Minibinder design against nucleoside diphosphate kinase

The target is nucleoside diphosphate kinase.

Target sequence: MERALLILKPDAVQRGLIGAIISRFEQRGLKFQGLKLMQVDEALARRHYAEHEGKSFFNGLVSYITSAPVVVAVVAGKPGTVELVRAMVGATNPAKAAPGTIRGDFGVDIGRNLIHASDSPESGERETAIFFQPHELIGEWNRALDNWIYE

Starting binder sequence: GLRRVFRRSQARLADLIEELERAGKDPPALIDDLYSWVQSRLAPIYLRIMAISEAAGGEEDPELDAAQAAEFRPVLDEMAGIVKELQ

The two are predicted to dock like this:
């Protein structure tokens, strides 16, 4: 199992895109292991961005993610899930994100990129541990449709 | 004019972010988050520029006066600082 942490950023939540974005991952056949609406506090945001502390943009990143509620989720799948998730999200610049990606379909209208996704399996595990306590996660679980999704 | 100055600054920042992505020196998730934050800073300025342009007849691209330059300078300086730091 490989996991990725997703953050639907304040712009996605304020635009009412939670259901549309979450359904993309569910319809792709990924399993959720955690999902919650939360207000990120400053301490958590500083831990999330800790490796960038001291850079001129650090306080801006902290300020943005704490500015309004976000949705955080953990999706799990086969090895390669992080790369799959990033492909589903699309290019950083929404004007260059392909149709069919989250940013290409929803970001074209406003120029914002809506979603954070872990960029490696290692960051997926680290970020999961930052945003979720163990009791908030469902580990591996059997889905009735697994035989129809996987060989 | 005002719209031209803004468009050039925005385009330069977008180009640098794409260059950083191609170079592979920064974590991709950081690049995504920087882009999102920068765009959240640009939206109010864009709306203000559109209002100024509408007041000037809509078709012209007026030059920045001293008051307009002072209004936008903090954000333009912030963008330039990010550009310099990422280089």
């Amino acid at each position: 199992m490989e996991r990725a942490l997703l953050i639907l950023k304040p712009d996605a939540v304020q635009r009412g895109l939670i259901g549309a974005i979450i359904s993309r991952f569910e319809q792709r056949g990924l399993k959720f292991q955690g999902l919650k609406l939360m207000q990120v506090d400053e301490a958590l945001a500083r831990r999330h961005y800790a490796e960038h502390e001291g850079k001129s943009f650090f306080n801006g990143l902290v300020s943005y993610i704490t500015s309004a509620p976000v949705v955080v989720a953990v999706v799990a799948g086969k090895p390669g899930t992080v790369e799959l998730v990033r492909a589903m999200v699309g290019a950083t610049n929404p004007a260059k994100a392909a149709p069919g990606t989250i940013r290409g379909d929803f970001g074209v209208d406003i120029g914002r990129n809506l979603i954070h996704a872990s960029d490696s399996p290692e960051s997926g595990e680290r970020e999961t541990a930052i945003f979720f306590q163990p009791h908030e996660l469902i580990g591996e679980w059997n889905r009735a449709l697994d035989n129809w999704i996987y060989e | 004019g005002l719209r031209r100055v803004f468009r050039r600054s925005q385009a330069r920042l977008a180009d640098l972010i794409e260059e950083l992505e191609r170079a592979g020196k920064d974590p991709p998730a950081l690049i995504d988050d920087l882009y999102s934050w920068v765009q959240s800073r640009l939206a109010p300025i864009y709306l203000r520029i559109m209002a100024i342009s509408e007041a000037a007849g809509g078709e012209e691209d007026p030059e920045l006066d001293a008051a307009q330059a002072a209004e936008f300078r903090p954000v333009l300086d912030e963008m330039a600082g990010i550009v310099k730091e990422l280089q």

All structures and outcomes here are computed predictions, not laboratory measurements.

1. The first variant makes the replacements I17F and E21D in helix 1 of the binder and Q39K in helix 2. The starting design, which serves as the template, has no reliable placement on the target, so the old residues have no assignable contacts. The variant ranks worse and is dropped. It is also unplaced, leaving no contacts to explain the difference.

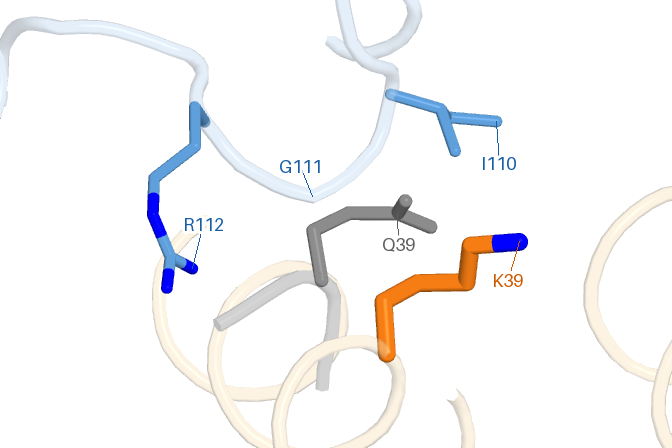
Q39K near target Ile110, Gly111 and Arg112, with the old side chain in gray, the new one in orange and target residues in blue. Dashes in these pictures mark polar contacts in a single prediction; some don't hold up in repeat predictions, and the text doesn't count them.

2. S36D and L47F alter two helix 2 residues of the same unplaced template. The variant ranks better and becomes the template. Binder Asp36 forms a salt bridge with target Lys9, rests against Arg112 and Asn113, and hydrogen-bonds to the Asn113 backbone, while binder Phe47 meets target Ile110. The basic neighbors probably offset repulsion from nearby target Asp11, though neither replacement can be credited alone.

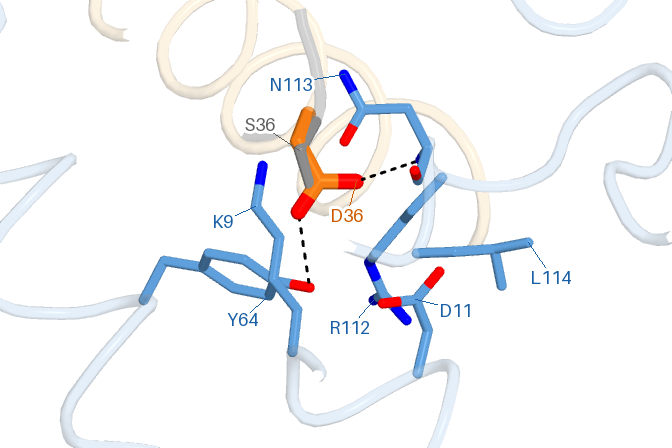
S36D among target Lys9, Asp11, Arg112 and Asn113.

3. A29S and Q39K both fall in helix 2. Binder Ala29 touches target Asp119 and hydrogen-bonds to it through the backbone, while binder Gln39 grazes target Ile110 and Gly111. The pair scores far below the template and has no dependable docking. Lysine may be unwelcome near target Arg112, but this variant cannot separate the two effects.

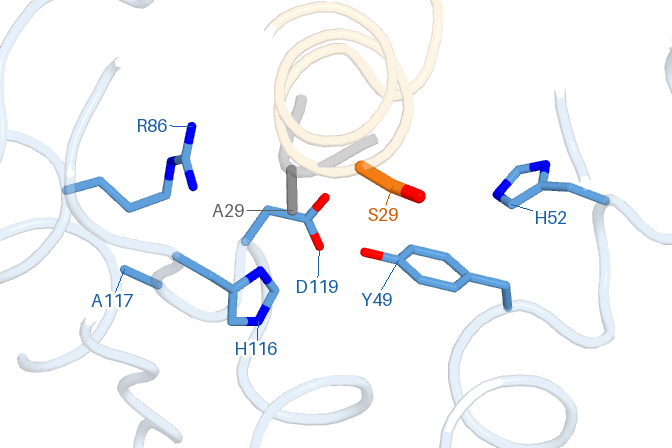
A29S overlaid on the template's pose, near target His116, Ala117 and Asp119.

4. E21D, Q39H and Y46W come together. Binder Glu21 brushes target Thr92, binder Gln39 just reaches target Ile110 and Gly111, and binder Tyr46 lies against that same isoleucine. The variant ranks worse and is set aside. Trp46 keeps the Ile110 contact, but binder Phe47 loses it and His39 finds no lasting partner, while binder Leu86 settles onto target Phe57. The bulkier rings may disturb the fit around Ile110.

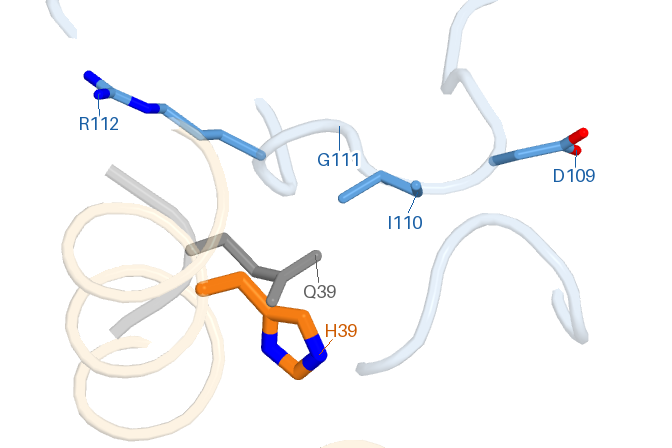
Q39H beside target Asp109, Ile110, Gly111 and Arg112.

5. P28I replaces a proline, early in helix 2, that rests on target Asp119. It is predicted to be strongly deleterious, and the binder's placement becomes uncertain. Proline often suits the first turn of a helix, and a branched isoleucine may shape or fit that turn less well.

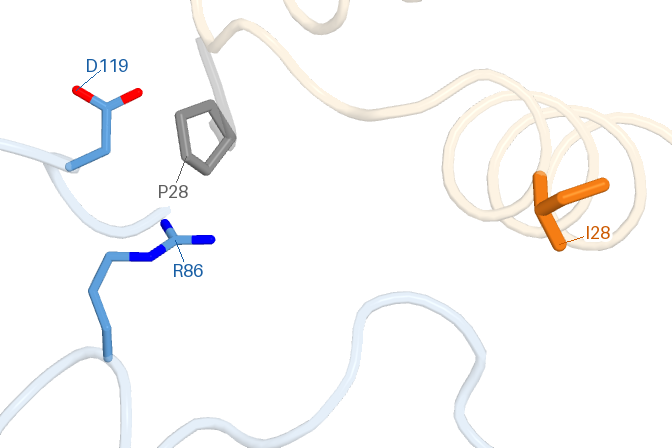
P28I overlaid on the template's pose, with target Arg86 and Asp119.

6. D33Q changes a helix 2 aspartate that forms a salt bridge with target Lys9 and both touches and hydrogen-bonds to target Tyr49. The variant ranks far worse, with no settled binding mode. Glutamine is longer and uncharged, so losing the ion pair is the likely cause.

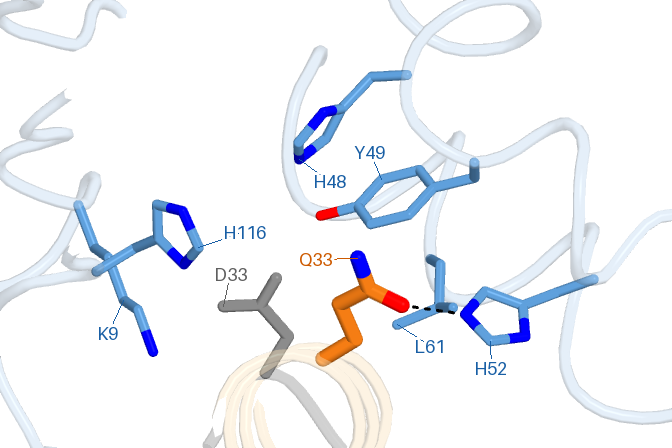
D33Q with target Lys9, Tyr49 and His52.

7. Y35R exchanges a helix 2 tyrosine that lies across target Thr92, Asn93, Pro94 and Asn113 and hydrogen-bonds to Asn93. The result scores far below the template and cannot be placed reliably. A flexible, charged arginine probably covers this surface less well than a flat ring.

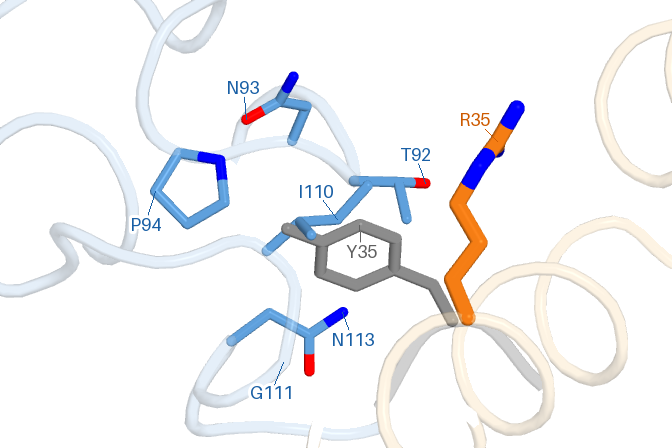
Y35R near target Thr92, Asn93, Pro94 and Asn113.

8. L86K alters a leucine in helix 3 that makes only glancing contact with target Phe57. The replacement is predicted to be highly deleterious, leaving no clear interface. So light a contact hardly explains the drop, though a positive charge may sit poorly beside target Phe57 and Lys55.

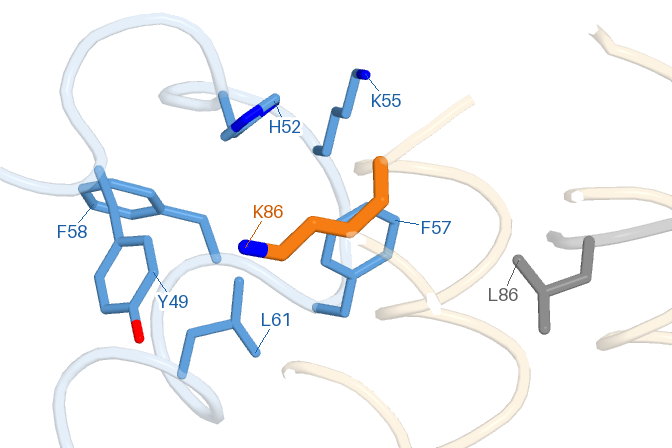
L86K overlaid on the template's pose, near target Lys55 and Phe57.

9. E18Y replaces the helix 1 glutamate that forms a salt bridge with target Lys96. This variant ranks far worse, and its docking is unresolved. Tyrosine offers the lysine no negative charge, which suggests that the ion pair helps position the binder.

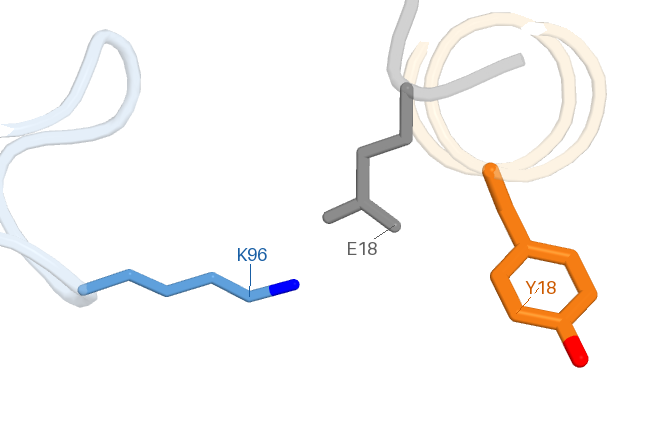
E18Y overlaid on the template's pose, with target Lys96.

10. R12E, I31L and D65E put one replacement in each helix of the template, still variant 2. Binder Arg12 and Asp65 have no consistent target partner, and binder Ile31 only skims target Thr92. The variant ranks far better, and all three replacements are carried forward. The new residues touch no more than the old ones. Elsewhere, binder Leu34, Gln39 and Ile82 gain packing against target Leu61, Gly111 and Phe57 respectively, while binder Tyr46 leaves target Ile110. The benefit may be indirect, through how the helices settle, and cannot be assigned to one replacement.

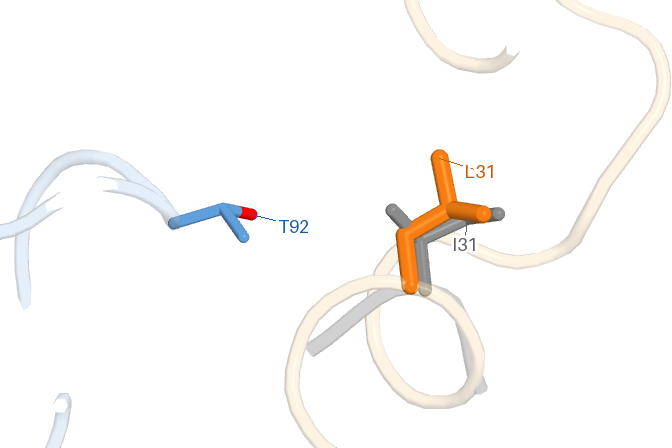
I31L beside target Thr92.

11. E21I, D32R and L86S are combined. Binder Glu21 hydrogen-bonds to target Thr92, and binder Leu86 leans on target Lys55 and Phe57. Binder Asp32, in helix 2, forms salt bridges with target Arg86 and Arg103 and hydrogen bonds with Thr92 and Asn113. Scoring far below the template, the variant has no trustworthy pose. An arginine facing two target arginines is the likeliest problem, although the other replacements may contribute.

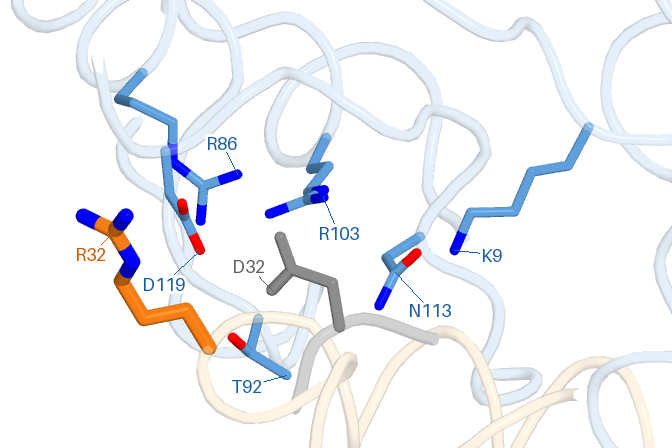
D32R overlaid on the template's pose, among target Arg86, Thr92, Arg103 and Asn113.

12. P28Y and S40Q change the helix 2 proline that meets target Asp119 and the serine that sits against target Tyr64. Together they are predicted to be strongly deleterious, and no definite interface remains. Both new side chains are larger, so crowding at either site is plausible.

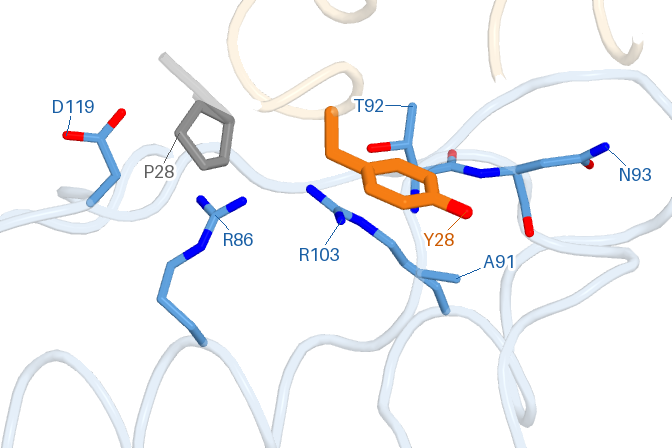
P28Y overlaid on the template's pose, near target Arg86, Thr92 and Asp119.

13. Q39R and L86M replace the glutamine now resting on target Gly111 and the leucine against target Lys55 and Phe57. The variant ranks far worse and lacks a reliable placement. Arginine might be repelled by target Arg112, or methionine might fit less snugly than leucine.

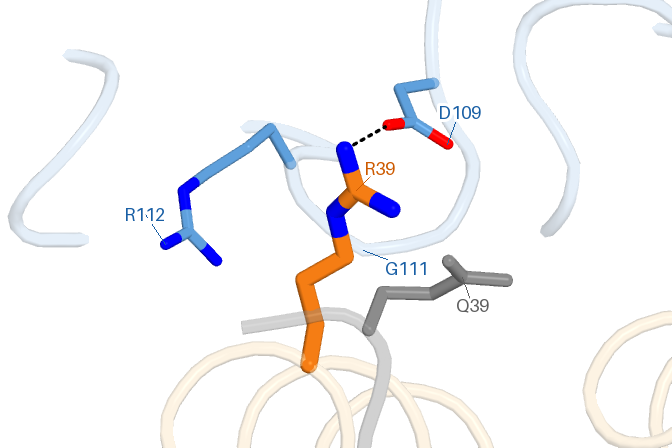
Q39R with target Asp109, Gly111 and Arg112.

14. A29S is made alone, at the alanine that touches target Asp119 and bonds to it through the backbone. The variant scores above the template and takes its place. Ser29 keeps the backbone hydrogen bond and adds one from its side chain to Asp119, a hydroxyl-carboxylate pairing that probably explains the gain. Binder Phe6 also reaches target Ile110, binder Asp32 shifts its packing from target Arg103 to Thr92, and binder Gln39 trades target Gly111 for a hydrogen bond to the Ile110 backbone. This points to Q39K as the trouble in variant 3, although the templates differ.

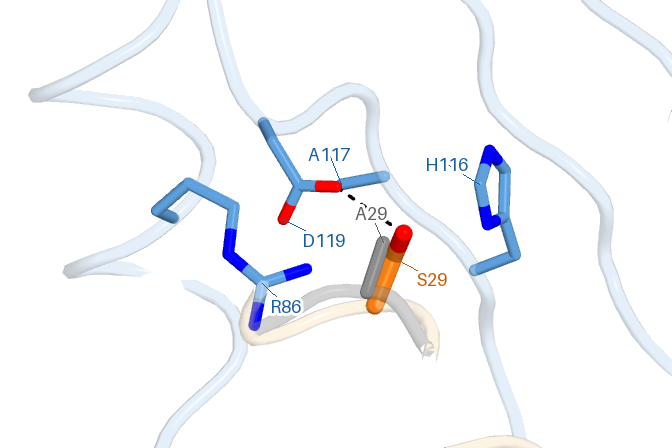
A29S with target Arg86, His116, Ala117 and Asp119.

15. W37Y, Q39Y and E85H span helices 2 and 3. Binder Trp37 covers target Phe57, Gly60 and Leu61, and binder Gln39 bonds to the backbone of target Ile110. Binder Glu85 touches target Lys55 and hydrogen-bonds to the side chain and backbone of Ser56. The combination ranks far worse, with its docking undetermined. Reduced hydrophobic cover and lost hydrogen bonds are both possible causes.

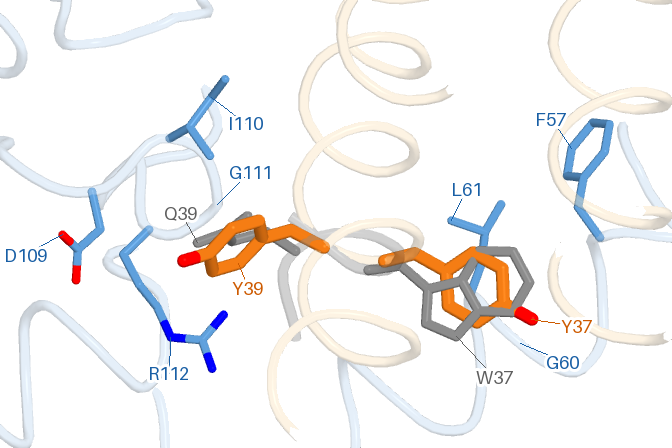
W37Y and Q39Y with target Phe57, Gly60, Leu61 and Ile110.

16. V5I changes a helix 1 valine with no persistent target contact, and Q39K changes the glutamine bonded to the backbone of target Ile110. The prediction is strongly deleterious, with no firm placement. Since V5I is conservative, the lysine is the more likely cause.

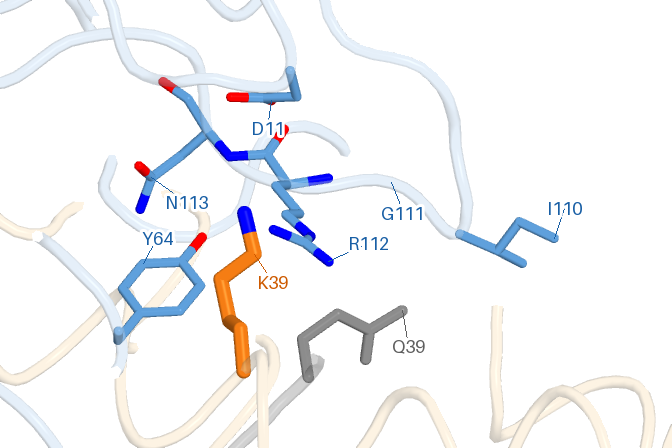
Q39K overlaid on the template's pose, near target Ile110, Arg112 and Asn113.

17. P28I, at the proline against target Asp119, is paired with E63G, at a helix 3 glutamate without a regular target partner. The variant scores far below the template and yields no clear pose. P28I alone had a similar effect in variant 5, and glycine may also loosen the helix.

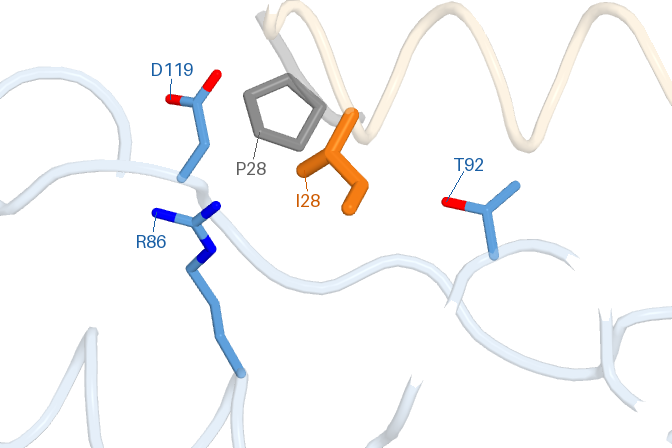
P28I near target Arg86, Thr92 and Asp119.

18. Q10E and Q39K alter two glutamines that meet target Ile110, one packing from helix 1 and the other hydrogen-bonding from helix 2. This variant ranks far worse and cannot be docked with confidence. Charges may suit this hydrophobic spot poorly, though neither replacement is isolated.

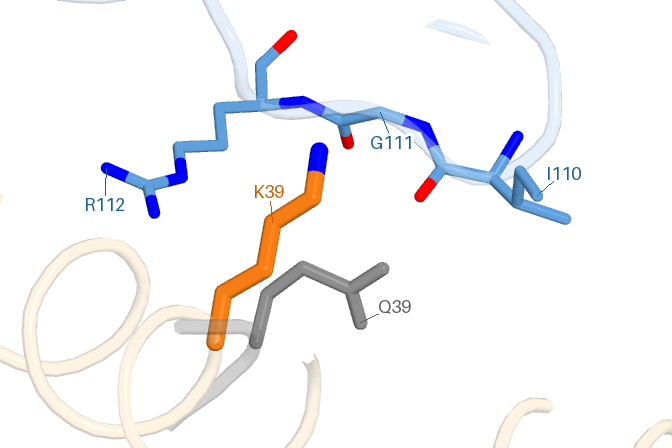
Q39K overlaid on the template's pose, with target Ile110, Gly111 and Arg112.

The best design is variant 14, which carries R12E, A29S, I31L, S36D, L47F and D65E. It ranks far better than the start and has a confidently predicted interface.

Final binder sequence: GLRRVFRRSQAELADLIEELERAGKDPPSLLDDLYDWVQSRLAPIYFRIMAISEAAGGEEDPELEAAQAAEFRPVLDEMAGIVKELQ

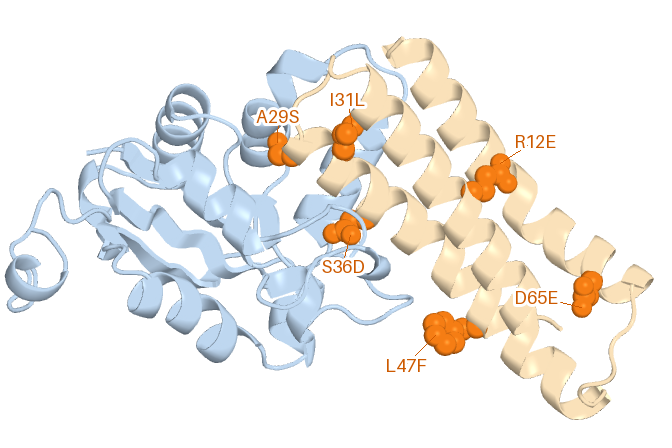
The final complex, with the target in pale blue, the binder in pale orange and side chains that differ from the start as orange spheres.

The predictions favor a binder whose helix 2 presents carboxylates to the target's basic residues: Asp32 to target Arg86 and Arg103, and Asp33 and Asp36 to target Lys9. On the same helix they favor Pro28 and a small hydrogen-bond donor, Ser29, at target Asp119. Aromatic rings flank the acids, with binder Tyr35 over target Thr92 to Pro94 and binder Trp37 over target Phe57 and Leu61.

Around this core, binder Leu30, Leu34, Ile82 and Leu86 give target Phe57 nonpolar company, and binder Phe6, Gln10 and Gln39 give target Ile110 uncharged partners. Binder Glu18 and Arg7 pair with target Lys96 and Asp109 respectively, and binder Glu85 hydrogen-bonds to target Ser56.

Single replacements argue against removing the negative charge at binder position 18 or 33, putting a positive one at 35 or 86, or exchanging Pro28 for isoleucine. The predictions also disfavor arginine at 32 and basic or aromatic side chains at 39, although that evidence comes only from combined replacements.